# Minibinder substitutions against a Chloroflexota adenylate/guanylate cyclase domain-containing protein

Target sequence: MLERSDHNNLLLPGERRQVTMLNSDIAGFSRLSQTMEAEELVGFLNDYFSRMIEVVLEHGGNIDKFQGDGMLVVFGAPNPMSDHAPRALAAARAMIREIDRLNRELVDDGRPAISVGIGLDTGEVVAGHVGSRRRLEFTLIGVPVNNSAYLSKVRPAKVLMSETTRGALPSSDLQPIYQLQVTVTTPD

Starting 64-residue binder: MFAKDPLSKKIVEVQARIFKRQVKENPEKKEEYLAEFVKALKAQFNVSKDDKKIIDEMKDILLK

Folding the sequences together gives this model.
């Protein structure tokens, strides 16, 4: 039979799952990176991401990937999570607090503060491991992956959430700055 | 240990710390937390599907 074990392992049952995706992006990072020597840049990114890793994991997120200066996080996969939207929002708030702390350190060192965009989108993904029997890769497929990325790149840099994320929150969690909604089909 | 770069090492350190805290707070759920930890690591690092091997490699760190 054709790839019978692959049928069970390589086609590992992807699960359709409601998740909240969180994506982050440092505004103007290309310009910022030009002001640093290579060692400085690596040190900065390692420190920045180490702080973000701490915050994200403590709120139950799973980091899918780092993309240059950006970070893609899922709440609700691989482990299910009924409160994925509130958790993602809490993580975004905690990320901003930690970025504020980092910015005070940067300014004290005579370096420019950074601005970070964060995008949240809630929806269905197919989540699972795909690949050969020797090497499986965790994969997320779905619109929330692209939408969260798009929202994170809106400028000026801010925390934005989609309508589906807002609708998945208890009303007590909403604040004016997190009620902004952005159509993901046309940035301008 | 299957994490080589600084960020991957940080992820493992934080995940292990979270697991240990969860077990301390709710020891009766230890097996549930371990399963969750293994799934998170497998998603993060593209490791083989052998959960037993992952648990064995992390045993001294996680379960003492």
């Amino acid at each position: 039979m054709l790839e019978r074990s692959d049928h069970n392992n390589l086609l590992l049952p992807g699960e359709r799952r409601q998740v909240t995706m969180l994506n982050s992006d440092i505004a103007g990072f290309s310009r910022l990176s030009q002001t640093m020597e290579a060692e400085e840049l690596v040190g900065f990114l390692n420190d920045y991401f180490s702080r973000m890793i701490e915050v994200v994991l403590e709120h139950g997120g799973n980091i899918d990937k780092f993309q240059g200066d950006g970070m893609l996080v899922v709440f609700g996969a691989p482990n299910p999570m009924s409160d994925h939207a509130p958790r993602a929002l809490a993580a975004a708030r905690a990320m901003i607090r930690e970025i504020d702390r980092l910015n005070r350190e940067l300014v004290d060192d005579g370096r420019p503060a950074i601005s970070v965009g964060i995008g949240l989108d809630t929806g269905e993904v197919v989540a699972g491991h795909v690949g050969s029997r020797r090497r499986l890769e965790f994969t997320l497929i779905g619109v929330p992956v692209n939408n969260s990325a798009y929202l994170s790149k809106v400028r000026p840099a801010k925390v934005l959430m989609s309508e589906t994320t807002r609708g998945a929150l208890p009303s007590s969690d909403l604040q004016p700055i997190y009620q902004l909604q952005v159509t993901v089909t046309t940035p301008d | 240990m299957f994490a080589k770069d600084p960020l991957s090492k940080k992820i493992v350190e934080v995940q292990a710390r979270i697991f240990k805290r969860q077990v301390k707070e709710n020891p009766e759920k230890k097996e549930e937390y371990l399963a969750e930890f293994v799934k998170a690591l497998k998603a993060q690092f593209n490791v083989s599907k052998d959960d037993k091997k992952i648990i064995d490699e992390m045993k001294d760190i996680l379960l003492k």

The site on this cyclase domain-containing protein comprised a helical face (N46, F49, S50, I53, E54, L57, E58), strand residues (R17, N62, I63, F66, E137, F138) and loop residues (G61, P78, N79). All structures and effects came from computational prediction, and none was confirmed by experiment.

Each design was built on and compared with the best binder so far, called the template. Substitutions refer to the binder, and target residues are identified as such.

## Helix 1 and the target's helical face

Design 1 combined K10A and E36R. K10 had rested against target S50 and I53 and formed a salt bridge with target E54, while E36, in helix 2, had met target N79 through packing and a backbone hydrogen bond. The pair was predicted to diminish binding sharply, and no reliable complex emerged. Alanine lacks lysine's reach and charge, but the charge reversal at position 36 may also have contributed.

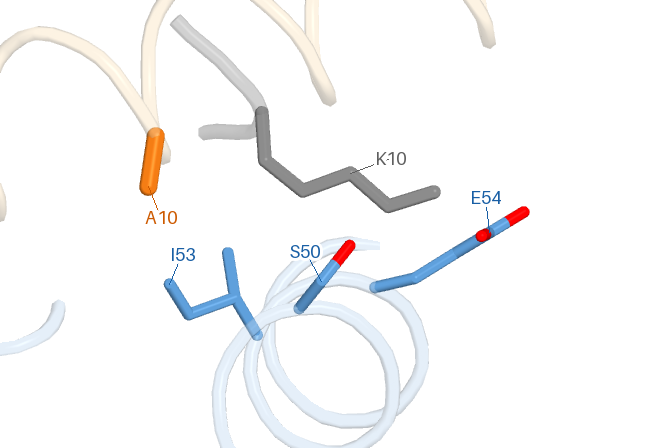
K10A beside target S50, I53 and E54, with the old side chain gray, the new one orange and target residues blue. Dashes in these pictures mark polar contacts in a single prediction; only those that persist from model to model count as bonds in the text.

Design 2 introduced L7E and I11R. L7 had contacted target N46, F49, I53 and F66, and I11 had contacted target I53, L57, I63 and F66. Predicted binding fell steeply, leaving no dependable pose. Burying charges against this largely nonpolar patch probably cost too much in lost hydration.

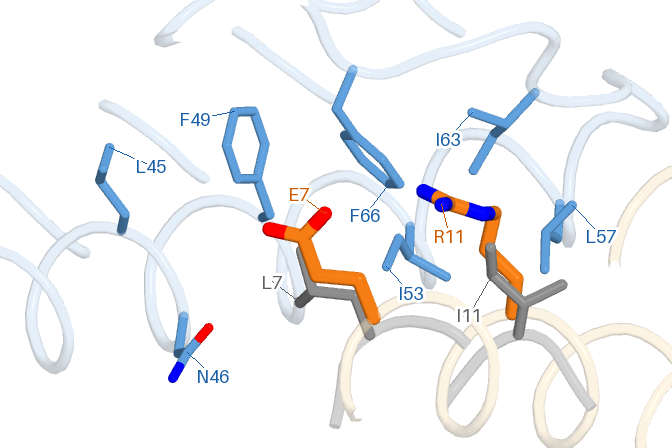
L7E and I11R, laid onto the template's pose, near target F49, I53, L57, I63 and F66.

In design 3, K10S and R17H replaced the lysine paired with target E54 and an arginine that bridged target E54 and E58. These were predicted to diminish binding greatly. S10 only grazed target I53, H17 hardly reached target E54, and the binder shifted. Shorter, largely uncharged side chains apparently could not hold the acidic edge of the site.

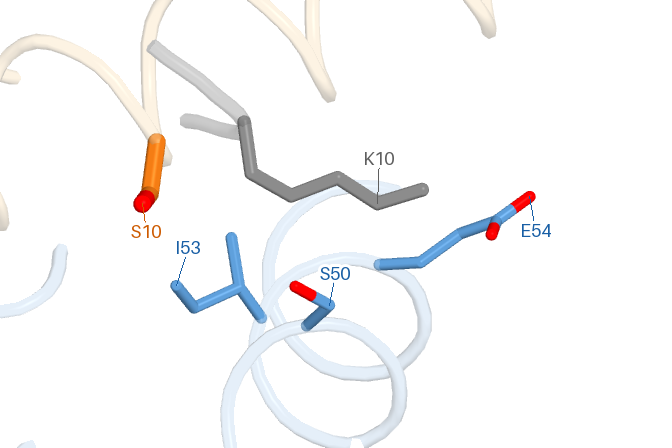
K10S with target S50, I53 and E54.

## Helix 2 and the target's P78 loop

Design 4 carried K10I, E36D and A43Q. Besides the residues facing target E54 and N79, this altered an alanine nestled against target P78 and F138. A large loss of binding was predicted. In a displaced pose, I10 retained the packing but not the salt bridge, D36 made no lasting contact, and Q43 touched only target P78. Lost charge, shorter reach and added bulk were all plausible causes.

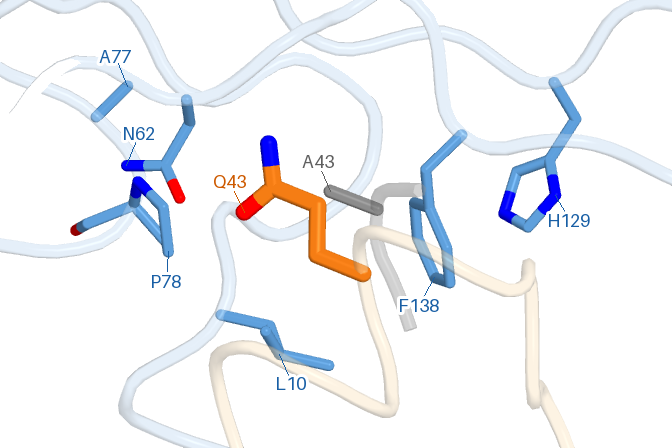
A43Q among target N62, P78, H129 and F138.

Design 5 paired P6V, at a proline that just brushed target N46, with A43D, at the alanine facing target P78 and F138. The combination was predicted to diminish binding severely and yielded no credible pose. A carboxylate would suit those nonpolar rings poorly, although the proline's removal could not be discounted.

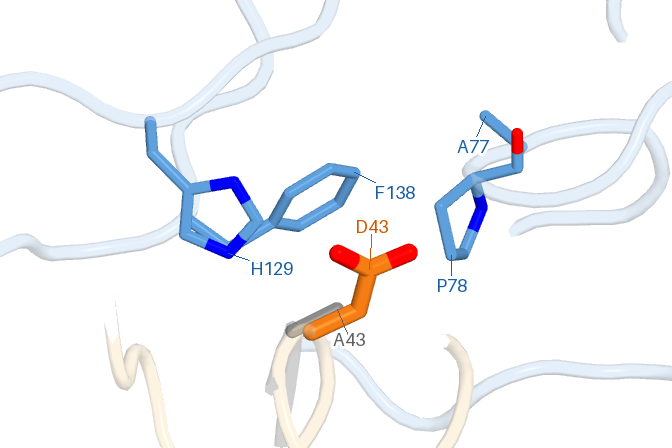
A43D, laid onto the template's pose, near target A77, P78, H129 and F138.

Design 6 made L7M at the nonpolar patch, E36R beside target N79, and N46L at a loop residue lightly touching target L136 and E137. Binding was predicted to drop markedly. M7 preserved most of leucine's contacts, but R36 disengaged and the binder moved, with L46 meeting target F138 as A43 lost it. E36R had now appeared in two weakened designs, though never alone.

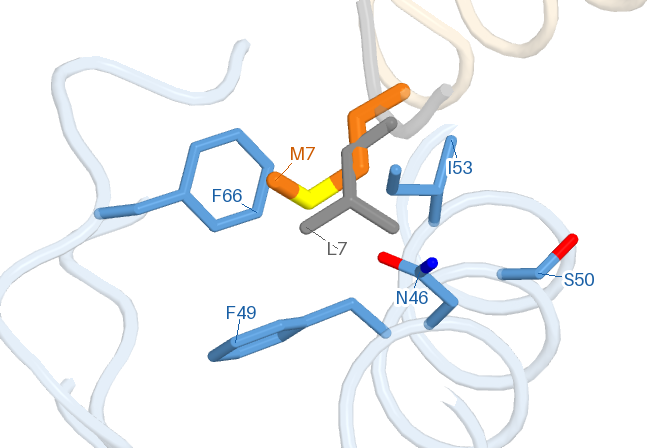
L7M against target N46, F49, I53 and F66.

Design 7 joined R21I and K42L, replacing an arginine salt-bridged to target E58 and a lysine with a backbone hydrogen bond to target H129. It was predicted to diminish binding heavily, and the binder could not be placed with confidence. Loss of the salt bridge seemed the likelier cause, since leucine can still form backbone hydrogen bonds.

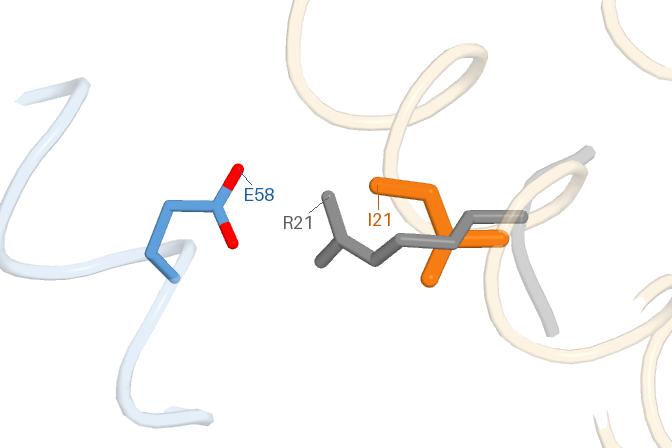
R21I, laid onto the template's pose, opposite target E58.

Design 8 contained A40I and K64Q. A40 had only skimmed target N62, P78 and N79, and the terminal K64 had no stable contact. The pair was predicted to boost binding and became the template. I40 now lay against target N62, whereas Q64 remained free, suggesting that the larger side chain filled a gap.

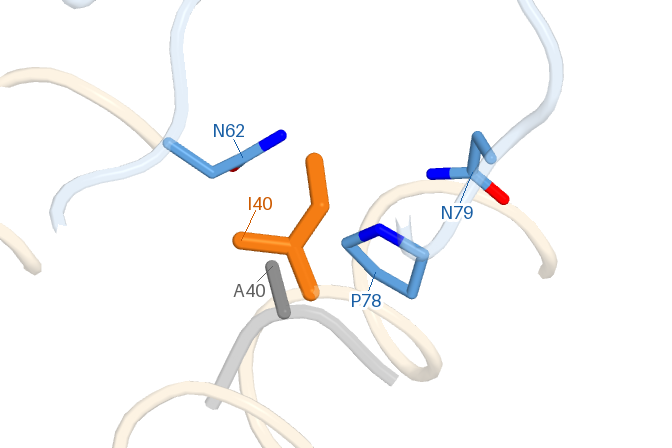
A40I beside target N62, P78 and N79.

In design 9, I40E replaced the isoleucine against target N62, and A43V enlarged the residue on target P78 and F138. These were predicted to diminish binding. E40 hydrogen-bonded to target N62 and N79, and V43 kept alanine's partners, but the backbone hydrogen bonds from binder E36 and K42 disappeared. The new polar contacts may not have repaid the cost of dehydrating glutamate or accommodating valine.

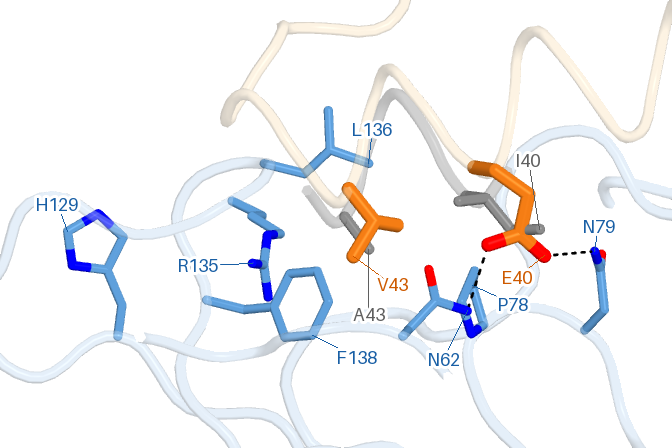
I40E and A43V with target N62, P78, N79 and F138.

## The binder's loop and the interface rim

Design 10 combined Q22K, at a position without steady contact, and N46F. In the template, binder N46 had leaned on target E137 and hydrogen-bonded to the backbone of target F138. The substitutions were predicted to boost binding, and both were carried forward. K22 made no contact and F46 merely grazed target L136. Binder K39 gained a hydrogen bond to the backbone of target P78 while K42 lost its own to target H129, so the contacts offered no clear explanation.

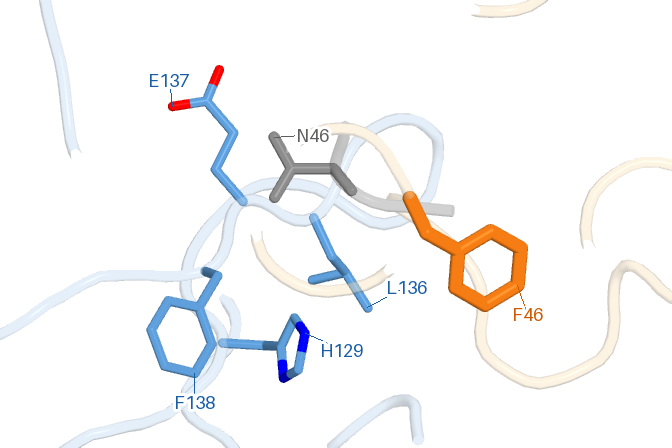
N46F near target H129, L136, E137 and F138.

Design 11 introduced Q15H and I40T. Q15 had touched target L57 and hydrogen-bonded to target N62, and I40 had rested on target N62 and P78. The result was predicted to diminish binding. H15 kept only the L57 contact, and T40 exchanged its packing for a hydrogen bond to target N79. As with glutamate, a polar residue at position 40 seemed a poor replacement for isoleucine.

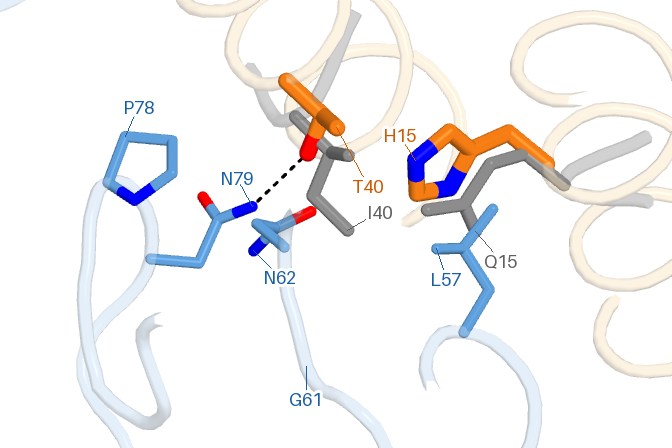
Q15H and I40T with target L57, N62, P78 and N79.

Design 12 repeated Q15H, at the glutamine facing target L57 and N62, alongside K49P, at a loop lysine with no persistent contact. Predicted binding was essentially unchanged, and the template was retained. H15 again lacked the hydrogen bond, while P49 met target R133 and L136. This pointed to I40T as the costlier change in design 11, unless proline had offset a penalty from histidine.

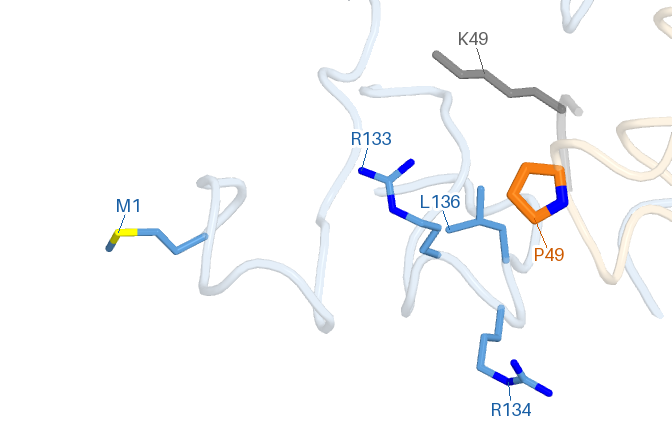
K49P near target R133, R134 and L136.

## Nonpolar and charged contacts across the site

Design 13 placed L7F at the leucine on target F49, I53 and F66, and R21F at the arginine paired with target E58. It was predicted to diminish binding drastically, with no trustworthy pose. Phenylalanine may have crowded the nonpolar patch, and it could not supply the charge at position 21.

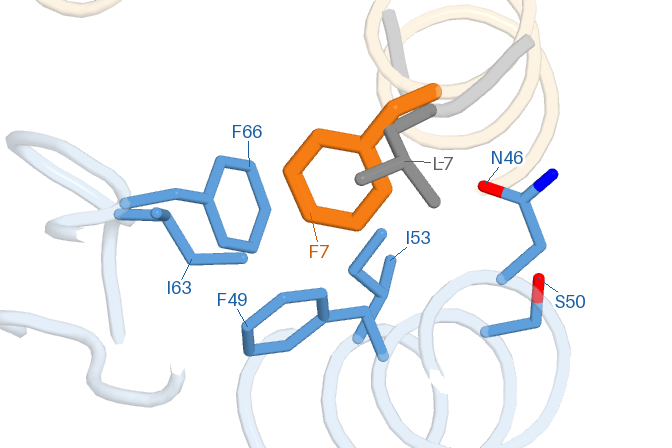
L7F, laid onto the template's pose, among target N46, F49, I53 and F66.

Design 14 comprised L7H, R17K and K39I, altering the same leucine, the arginine bridging target E54 and E58, and a lysine that contacted target P78 near the like-charged target R17. Much weaker binding was predicted. K17 kept the salt bridges, but H7 lost target N46 and I53. I39 touched target L10 and P78 without lysine's hydrogen bond, and binder E36 and I40 also lost contacts. Poorer fit along both helices probably outweighed any relief of charge repulsion.

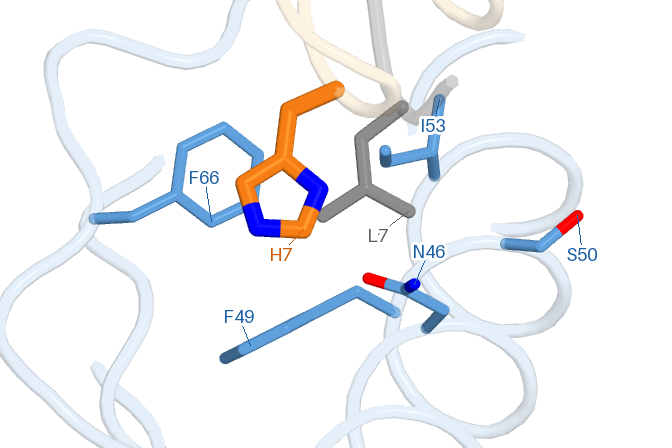
L7H with target N46, F49, I53 and F66.

In design 15, R17Q and K39R changed the binder's partners for target E54 and E58 and for target P78, respectively. The pair was predicted to diminish binding substantially. Q17 made no stable contact, R39 only brushed target N79, and the binder slid, separating E36 from target N79 and I40 from target N62. Neutral glutamine presumably could not secure the glutamates, though the bulkier R39 may have added to the shift.

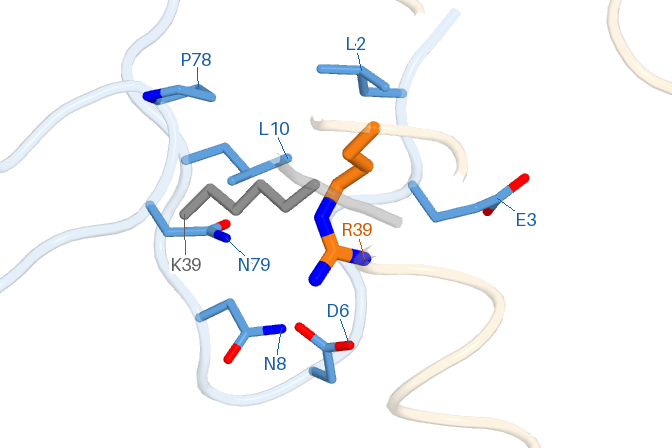
K39R near target L10, P78 and N79.

Design 16 combined K42L and K49P, at lysines then lacking steady contacts, with F46N, reverting the phenylalanine that grazed target L136. It was predicted to boost binding and became the template. Binder N46 regained its contact with target E137 and its hydrogen bond to the backbone of target F138, while L42 and P49 stayed clear of the target. The restored bond may have helped, and the gain in design 10 may have come from Q22K, but neither was tested alone.

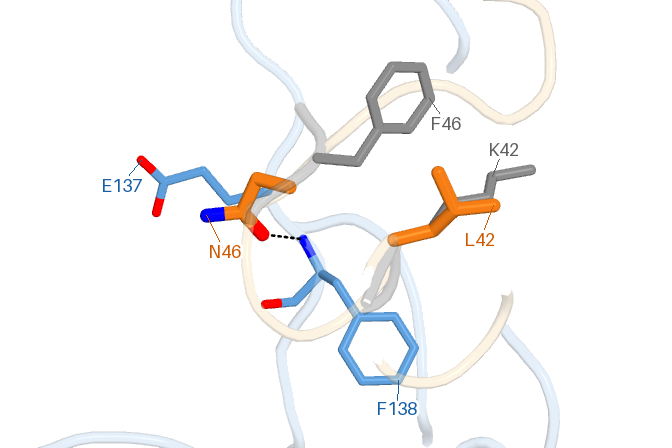
F46N and K42L with target E137 and F138.

Design 17 paired R17L, at the arginine bridging target E54 and E58, with Q44E, at a glutamine hydrogen-bonded to the backbone of target I63. Predicted binding declined sharply, and no convincing complex formed. Leucine cannot form salt bridges, and glutamate lacks glutamine's side-chain hydrogen-bond donor, so either could have been responsible.

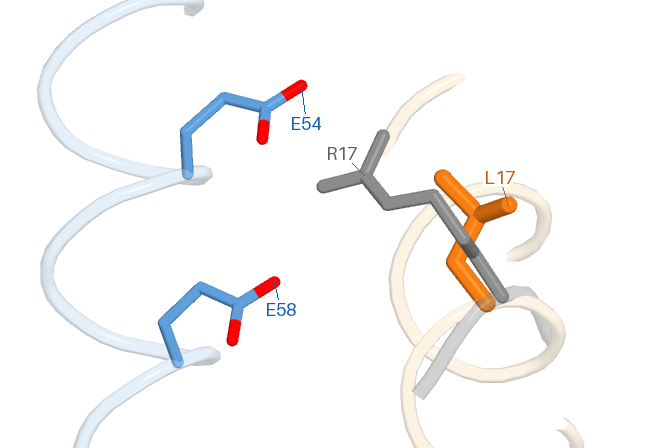
R17L, laid onto the template's pose, opposite target E54 and E58.

Design 18 carried R17K, R21M and Q44I, replacing the arginines facing target E54 and E58 and the glutamine bonded to target I63. These were predicted to diminish binding greatly, leaving the pose unresolved. Lysine had maintained the salt bridges in design 14, which cast more suspicion on the lost charge at position 21 and the lost hydrogen bond at 44.

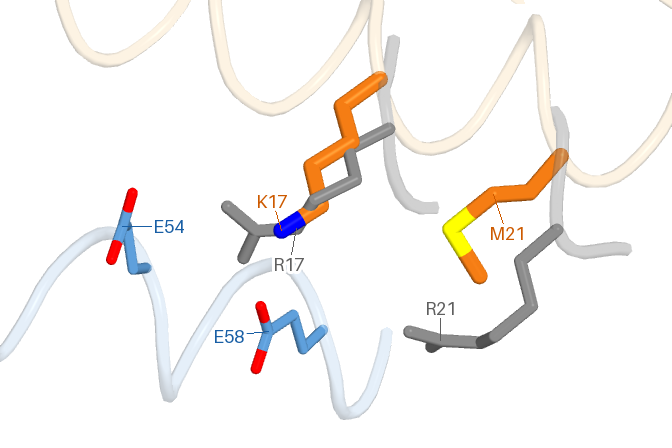
R17K and R21M beside target E54 and E58.

## The assembled interface

Design 16 was the best overall, with a confidently modelled interface and far stronger predicted binding than the starting binder. It differed from the start by Q22K, A40I, K42L, K49P and K64Q, of which only I40 steadily touched the target.

Final binder sequence: MFAKDPLSKKIVEVQARIFKRKVKENPEKKEEYLAEFVKILLAQFNVSPDDKKIIDEMKDILLQ

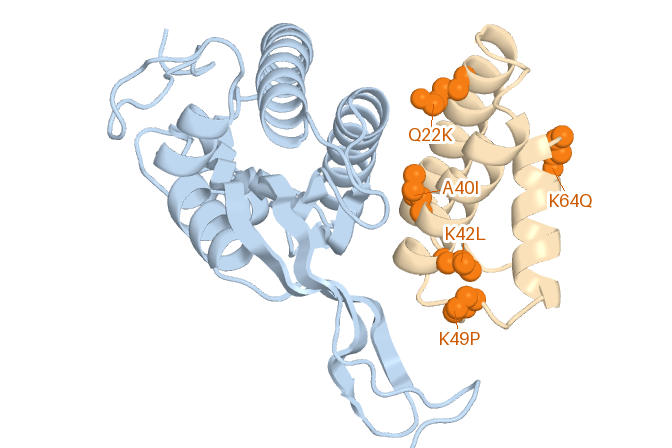
The final complex, with the target pale blue, the binder pale orange and side chains differing from the start as orange spheres.

Because substitutions always came in groups, preferences at individual positions remained inferences. On helix 1, the predictions favored aliphatic side chains at L7 and I11 against target F49, I53 and F66, with V14 and I18 covering target L57. They also favored long, positive side chains at K10, R17 and R21 opposite target E54 and E58.

On helix 2 and the following loop, they favored E36 beside target N79, K39 on target P78, nonpolar I40 against target N62 and P78, and a small A43 against target P78 and F138. Binder Q44 and N46 supplied amides for hydrogen bonding to the backbone of target I63 and F138, although position 46 also tolerated phenylalanine. The predictions argued against charged or aromatic residues on the nonpolar patch, neutral replacements facing the glutamates, polar residues at position 40, and added bulk or charge at position 43.